# Side-chain replacements in a minibinder for a Vagococcus regulator

The target is a winged helix-turn-helix transcriptional regulator from Vagococcus: MAKNTCDVDLIHQEDVAFCKEEIEKVALESVLKKFKLIADEKRFKILYSLSLEKELCVCDIANILDSSIATASHHLQQLKKIGAVDHRQKGKMLYYSIKNQELVQLIQLGISLQEGE

The starting design is a 74-residue minibinder: SPEKERLKRAARDKLGNFIRVARENGERNLAAVHDAFFDFDMAVLRFRDVADDDDDDDVDFFDDVFERADRALQ

Structure prediction before any mutation:
Amino acid sequence: MAKNTCDVDLIHQEDVAFCKEEIEKVALESVLKKFKLIADEKRFKILYSLSLEKELCVCDIANILDSSIATASHHLQQLKKIGAVDHRQKGKMLYYSIKNQELVQLIQLGISLQEGE
Amino acid sequence: SPEKERLKRAARDKLGNFIRVARENGERNLAAVHDAFFDFDMAVLRFRDVADDDDDDDVDFFDDVFERADRALQ
């Protein structure tokens, strides 16, 4: 017997307004930039490799990619820009490691979709 | 900031040096070319450490340089 205790138009309007307000709080451009950078074959390989080995030098990364040091450096600079990796210098060699473990989790979820069902 | 402008200028100076070394040495002295590239790469990293959203054009410029350097180094 308890039917429609709420105004349907009012309920829908409140839901729409709430979603719009929550979306405006998201730095959407920044978030999408991260997804676009990860959705690259070479950058994905770098992040996955660094999740398997705690630290890799730029030369090792170039060899993993079958690419030049310039290519590897380019992708690593892009990943550093979004806060995905950190570097340290030892002599004339740069070493890179994961900075943002949440991005590693995102990559692993992406791999599990491949396995999926 | 004065430090940010100094690091940006240093990165541009190392780029100029890398280009000169690559042109003068090419295949004959790859070690010199790679050493000059390392200096450029490190200078860009130092600039990126202090760069903010106002520096996006400069960051994009260096990103474009890295893409072109890949073709040049082959």

The site spans a helical stretch of the target, from Ile69 to Lys81, and nearby strands and loops, including Gln89, Lys92, Met93 and Leu94. The binder faces it with its second and third helices. All structures and binding outcomes here are computed, not measured.

Each round makes replacements in the best design so far and is judged against it. Residues belong to the binder unless identified as the target's.

## Round 1: aspartate 13 to glutamate

With Glu13 introduced, predicted affinity falls. Asp13, in the first helix, has no steady contact with the target, yet the variant has no reliable docked position. The contacts do not explain this, and Asp13 stays.

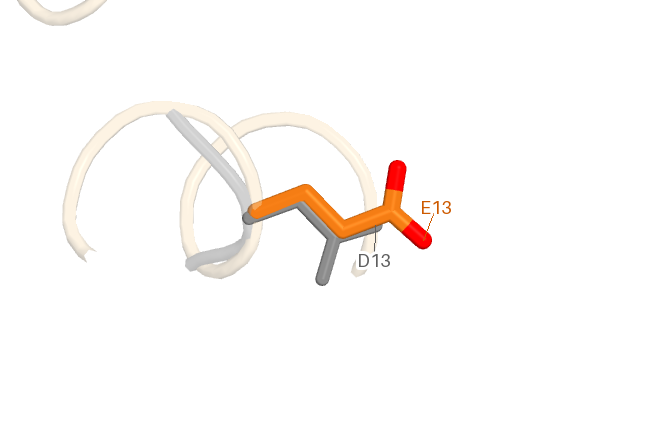
Aspartate 13 to glutamate on the earlier design's pose, old side chain gray and new orange, with no target residue (blue in these close-ups) near enough to draw. The close-ups each come from a single predicted structure, whose polar contacts are dashed; the discussion ignores those that don't recur across predictions.

## Round 2: methionine 42 to histidine

The His42 variant seems, in prediction, to bind far more strongly. In the second helix, Met42 lies against target Leu94, whereas histidine only grazes target Gln89. Elsewhere, Arg48 and Asp53 now meet target Lys81, with Arg48 making a backbone hydrogen bond. The gain may therefore come from a shift in how the binder sits. His42 is carried forward.

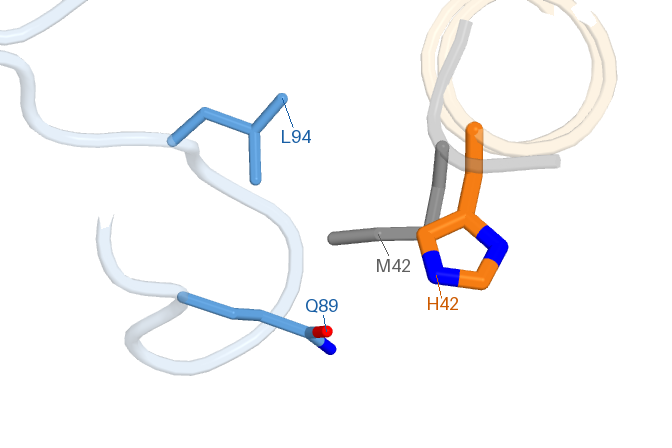
Methionine 42 to histidine, with target Gln89 and Leu94.

## Round 3: phenylalanine 66 to leucine

Set against the best design so far, the Leu66 variant has far inferior predicted binding. From the third helix, Phe66 covers target Ala70, Ser73, His74 and Gln77; with leucine, the binding arrangement becomes uncertain. Leucine is also hydrophobic, so the missing ingredient is probably the broad, flat ring. Phe66 stays.

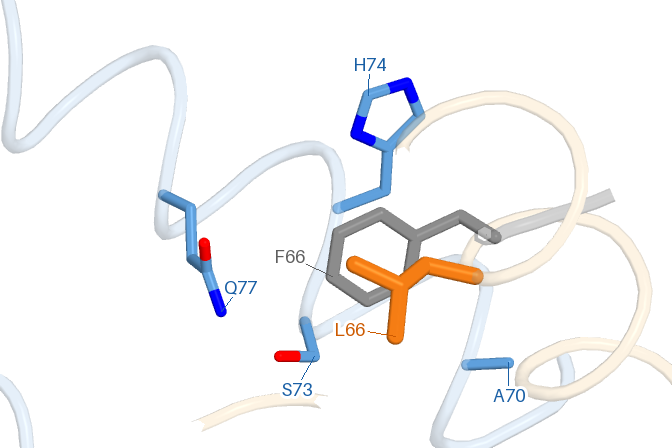
Phenylalanine 66 to leucine on the earlier pose, with target Ala70, Ser73, His74 and Gln77.

## Round 4: phenylalanine 37 to leucine

Should the binder carry Leu37, its affinity is expected to fall sharply. Phe37, in the second helix, rests on target Ile69, Ala70 and Ser73, and the variant cannot be placed with confidence. Small target side chains leave room that a ring presumably fills better than leucine. Phe37 is kept.

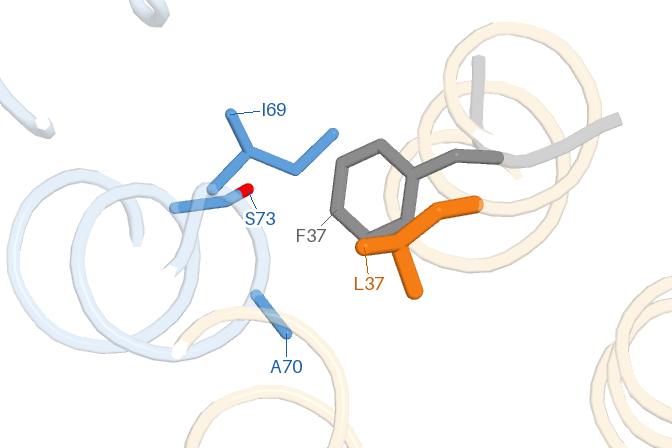
Phenylalanine 37 to leucine on the earlier pose, with target Ile69, Ala70 and Ser73.

## Round 5: phenylalanine 38 to aspartate

With Asp38 introduced, computed affinity drops steeply. Phe38, also in the second helix, nestles against target Gln89, Lys92, Met93 and Leu94. The variant has no dependable pose, probably because a short, charged group cannot cover this partly greasy patch, even with a lysine nearby. The replacement is dropped.

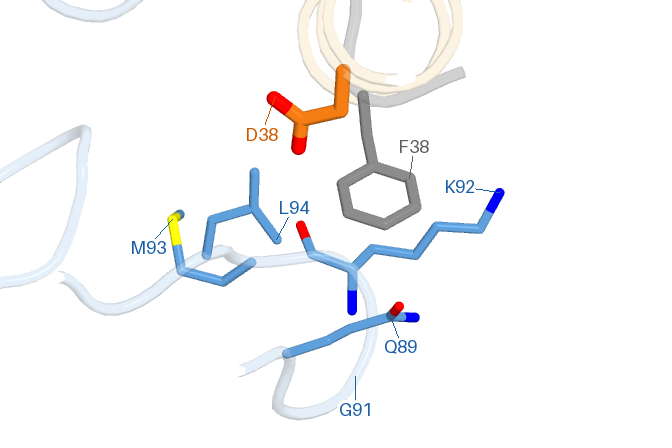
Phenylalanine 38 to aspartate on the earlier pose, with target Gln89, Gly91, Lys92, Met93 and Leu94.

## Round 6: phenylalanine 38 to glutamine

The Gln38 variant appears to bind far less strongly in the model, and its placement is again uncertain. Glutamine is neutral and longer than aspartate, so charge alone is unlikely to explain both losses. The patch seems to need a large nonpolar surface, and Phe38 remains.

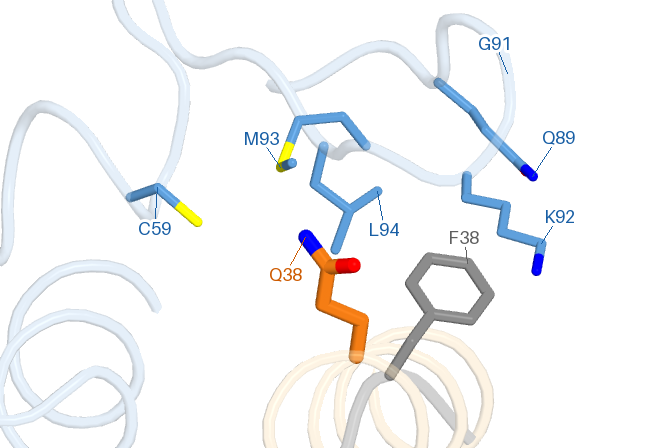
Phenylalanine 38 to glutamine, with target Cys59, Gln89, Gly91, Lys92, Met93 and Leu94.

## Round 7: aspartate 41 to glutamine

Compared with the best design so far, the Gln41 variant is predicted to be far inferior. Asp41, in the second helix, hydrogen-bonds to target Ser73 and Gln77, including a backbone bond with the latter. The variant finds no settled position. Glutamine can hydrogen-bond too, but its extra length and lost charge may spoil the fit. Asp41 stays.

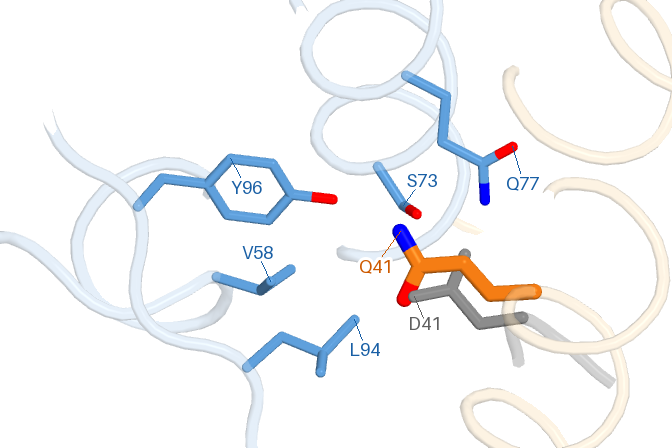
Aspartate 41 to glutamine on the earlier pose, with target Val58, Ser73, Gln77, Leu94 and Tyr96.

## Round 8: valine 44 to alanine

Should the binder carry Ala44, its affinity is predicted to rise. Val44, in the second helix, presses on target Gln77, which alanine hardly reaches. Meanwhile, Arg48 gains a hydrogen bond to target His74, Asp49 forms a salt bridge with target Lys80, and Leu73 meets target Ile69. Trimming the side chain may let the surfaces settle together. Ala44 is carried forward.

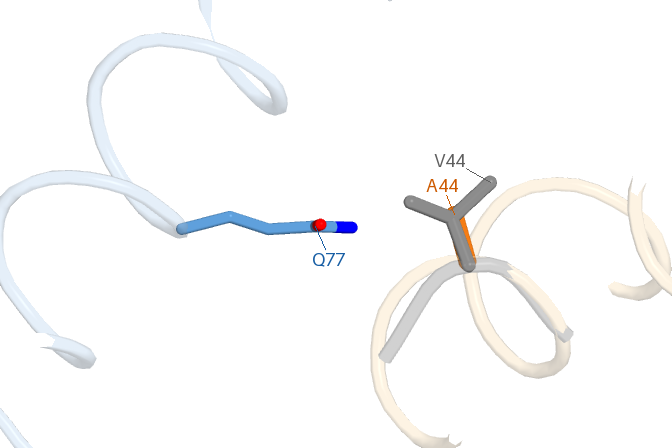
Valine 44 to alanine, with target Gln77.

## Round 9: leucine 45 to glutamine

With Gln45 introduced, modelled affinity falls a long way. Leu45, in the second helix, leans on target Gln77 and Lys80, while the variant lacks a trustworthy pose. Those polar residues have nonpolar carbon stems, which probably suit leucine better than an amide. Leu45 is kept.

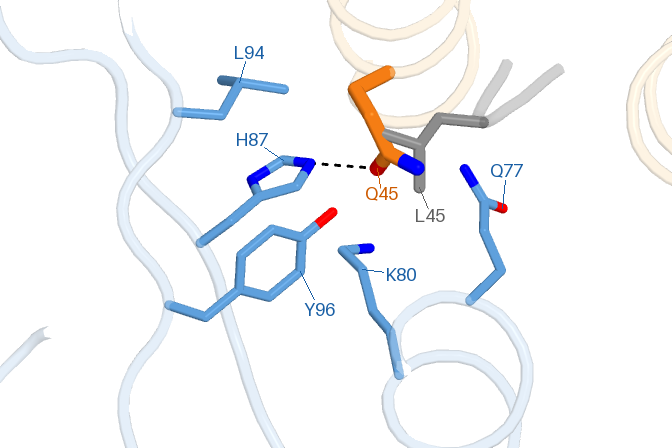
Leucine 45 to glutamine, with target Gln77, Lys80, His87, Leu94 and Tyr96.

## Round 10: aspartate 41 to tyrosine

It seems from the prediction that the Tyr41 variant binds far less strongly. No convincing arrangement replaces the one in which aspartate bonds to target Ser73 and Gln77. Together with the glutamine result, this suggests a need for a short, charged hydrogen-bond acceptor. Asp41 remains.

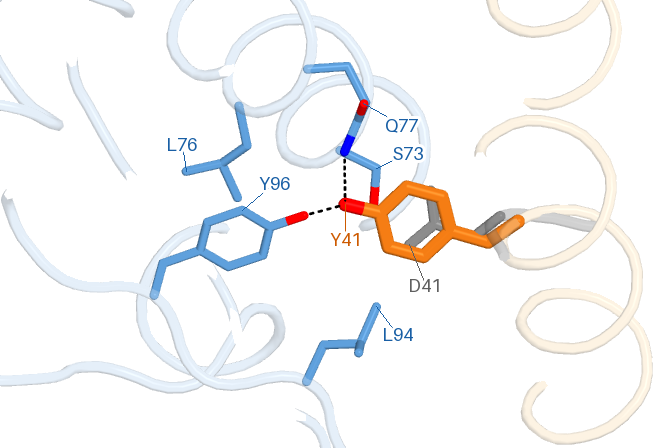
Aspartate 41 to tyrosine, with target Ser73, Leu76, Gln77, Leu94 and Tyr96.

## Round 11: aspartate 53 to serine

Set against the best design so far, the Ser53 variant has about the same predicted binding. Asp53, in a loop, forms a salt bridge with target Lys33 and touches target Lys81; serine only brushes Lys33. The bridge apparently adds little, as is common where water competes for the charges. Asp53 stays.

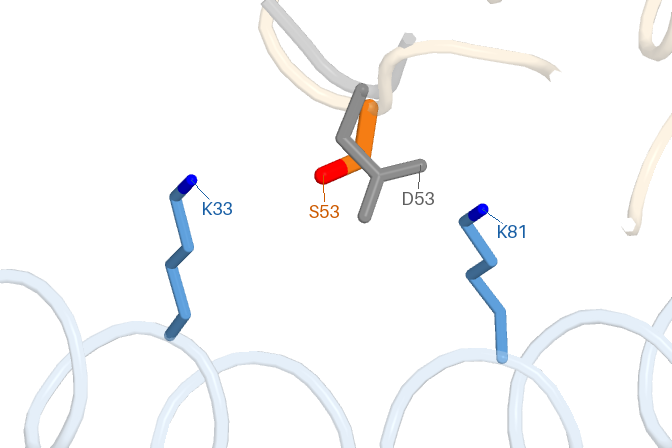
Aspartate 53 to serine, with target Lys33 and Lys81.

## Round 12: phenylalanine 38 to tyrosine, arginine 48 to glutamate, phenylalanine 66 to tyrosine

Should the binder carry all three, its affinity is expected to fall. Tyr38 keeps target Lys92 and Met93 but loses Gln89 and Leu94. Glu48, in the second helix, holds target Lys81 but lacks arginine's hydrogen bonds to target His74 and Gln77. Tyr66 retains most of its packing and hydrogen-bonds to target Gln77.

Elsewhere, Asp35 gains a salt bridge with target Lys92, and His34 meets target Ile69 as Leu73 leaves it. No single replacement can be blamed, and none is kept.

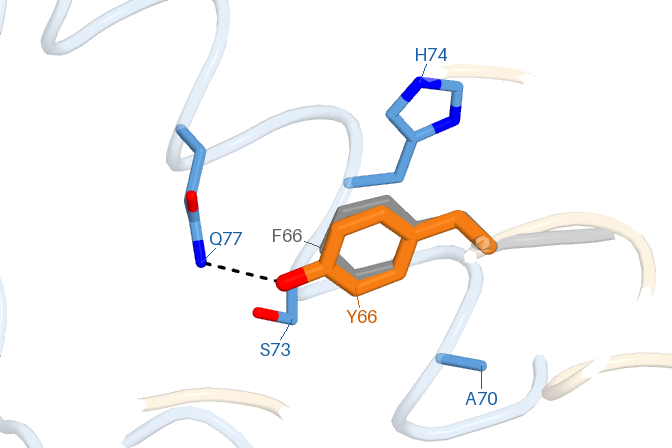
Phenylalanine 66 to tyrosine, with target Ala70, Ser73, His74 and Gln77.

## Round 13: arginine 48 to glycine, aspartate 70 to arginine, leucine 73 to phenylalanine

With these introduced, predicted affinity falls sharply. Gly48 gives up arginine's hydrogen bonds and scarcely touches target Lys81; glycine also tends to destabilize helices. In the third helix, Arg70 loses aspartate's hydrogen bond to target Ser68, while Phe73 rests on target Ile69 as leucine does. Phe38 slips from target Gln89 and Leu94 toward Val58. The lost bonds plausibly matter, but the effects cannot be separated. All three are dropped.

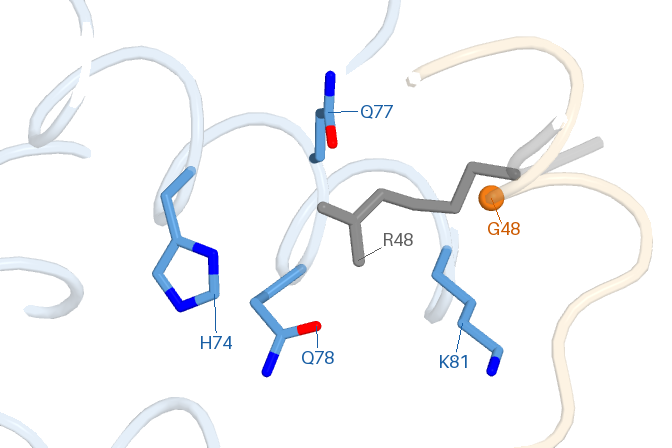
Arginine 48 to glycine, with target His74, Gln77, Gln78 and Lys81.

## Round 14: leucine 30 to proline, histidine 42 to methionine, phenylalanine 47 to alanine

This variant seems, by computation, to bind more strongly. Positions 30 and 47, in the second helix, have no steady target contact before or after. Met42 trades histidine's glancing touch on target Gln89 for packing against target Leu94. Asp49 gains a backbone hydrogen bond to target Lys81, while Arg48 stops packing against that lysine.

Methionine's return undoes round 2, so the better residue at 42 may depend on its surroundings. No replacement can be credited alone, and all three are carried forward.

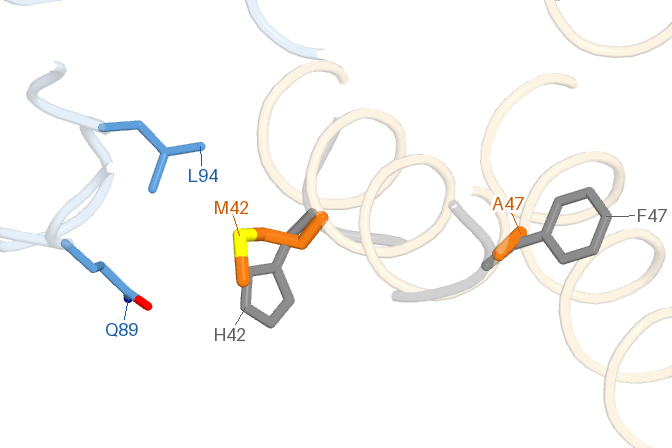
Histidine 42 to methionine and phenylalanine 47 to alanine, with target Gln89 and Leu94.

## Round 15: proline 2 to serine

Compared with the best design so far, the Ser2 variant is indistinguishable in predicted binding. Neither residue, at the start of the first helix, steadily contacts the target, which fits the outcome. Pro2 stays.

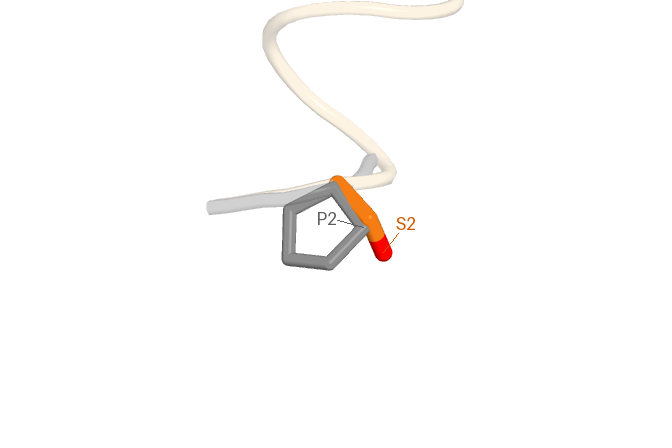
Proline 2 to serine, with no target residue near enough to draw.

## Round 16: leucine 45 to tyrosine, aspartate 54 to tyrosine, aspartate 63 to isoleucine

Should the binder carry these, its modelled affinity will fall. Tyr45 keeps target Lys80 but exchanges target Gln77 for His87. In the loop, Tyr54 merely skims target Lys81, losing both a salt bridge with target Lys33 and an unfavorable closeness to target Glu29. In the third helix, Ile63 cannot make aspartate's hydrogen bond to target His74. Asp49 also loses its bridge to target Lys80, and Asp53 leaves target Lys81. The cost may be shared, and none is kept.

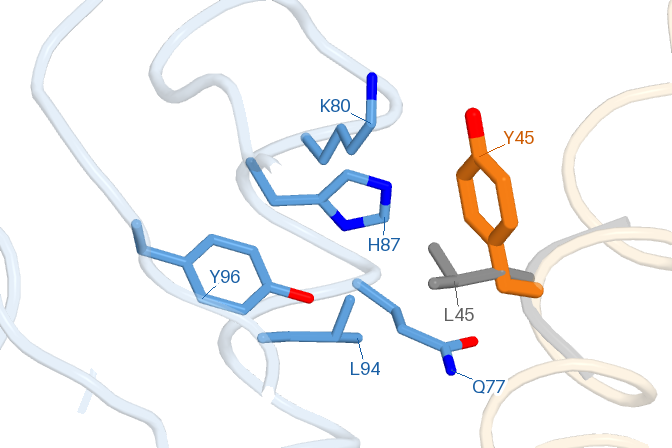
Leucine 45 to tyrosine, with target Gln77, Lys80, His87, Leu94 and Tyr96.

## The final design

The best design overall comes from round 14: SPEKERLKRAARDKLGNFIRVARENGERNPAAVHDAFFDFDMAALRARDVADDDDDDDVDFFDDVFERADRALQ

It differs from the start at Pro30, Ala44 and Ala47. It is predicted to bind far better, with a confidently modelled interface.

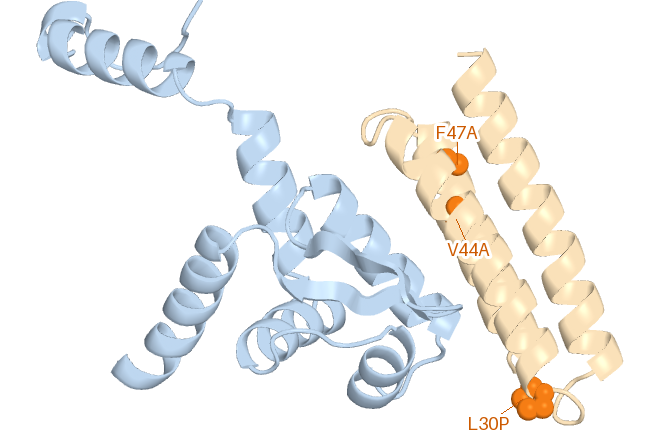
The final complex, target pale blue and binder pale orange, with side chains that differ from the start as orange spheres.

## What this target wants from a binder

The predictions favor phenylalanines at 37 and 66 against the target's helical stretch, and at 38 against the patch around target Met93 and Leu94. Around target Gln77, they favor a short acid at 41, a small alanine at 44 and a nonpolar leucine at 45. Position 42 has no clear preference between methionine and histidine.

Polar contacts from Arg48, Asp49, Asp63 and Asp70 to the target's helical stretch and neighboring Ser68 look worth keeping, though none is tested alone. Position 53 tolerates serine. The predictions argue against leucine at 37 or 66, aspartate or glutamine at 38, glutamine at 45, and larger neutral side chains at 41.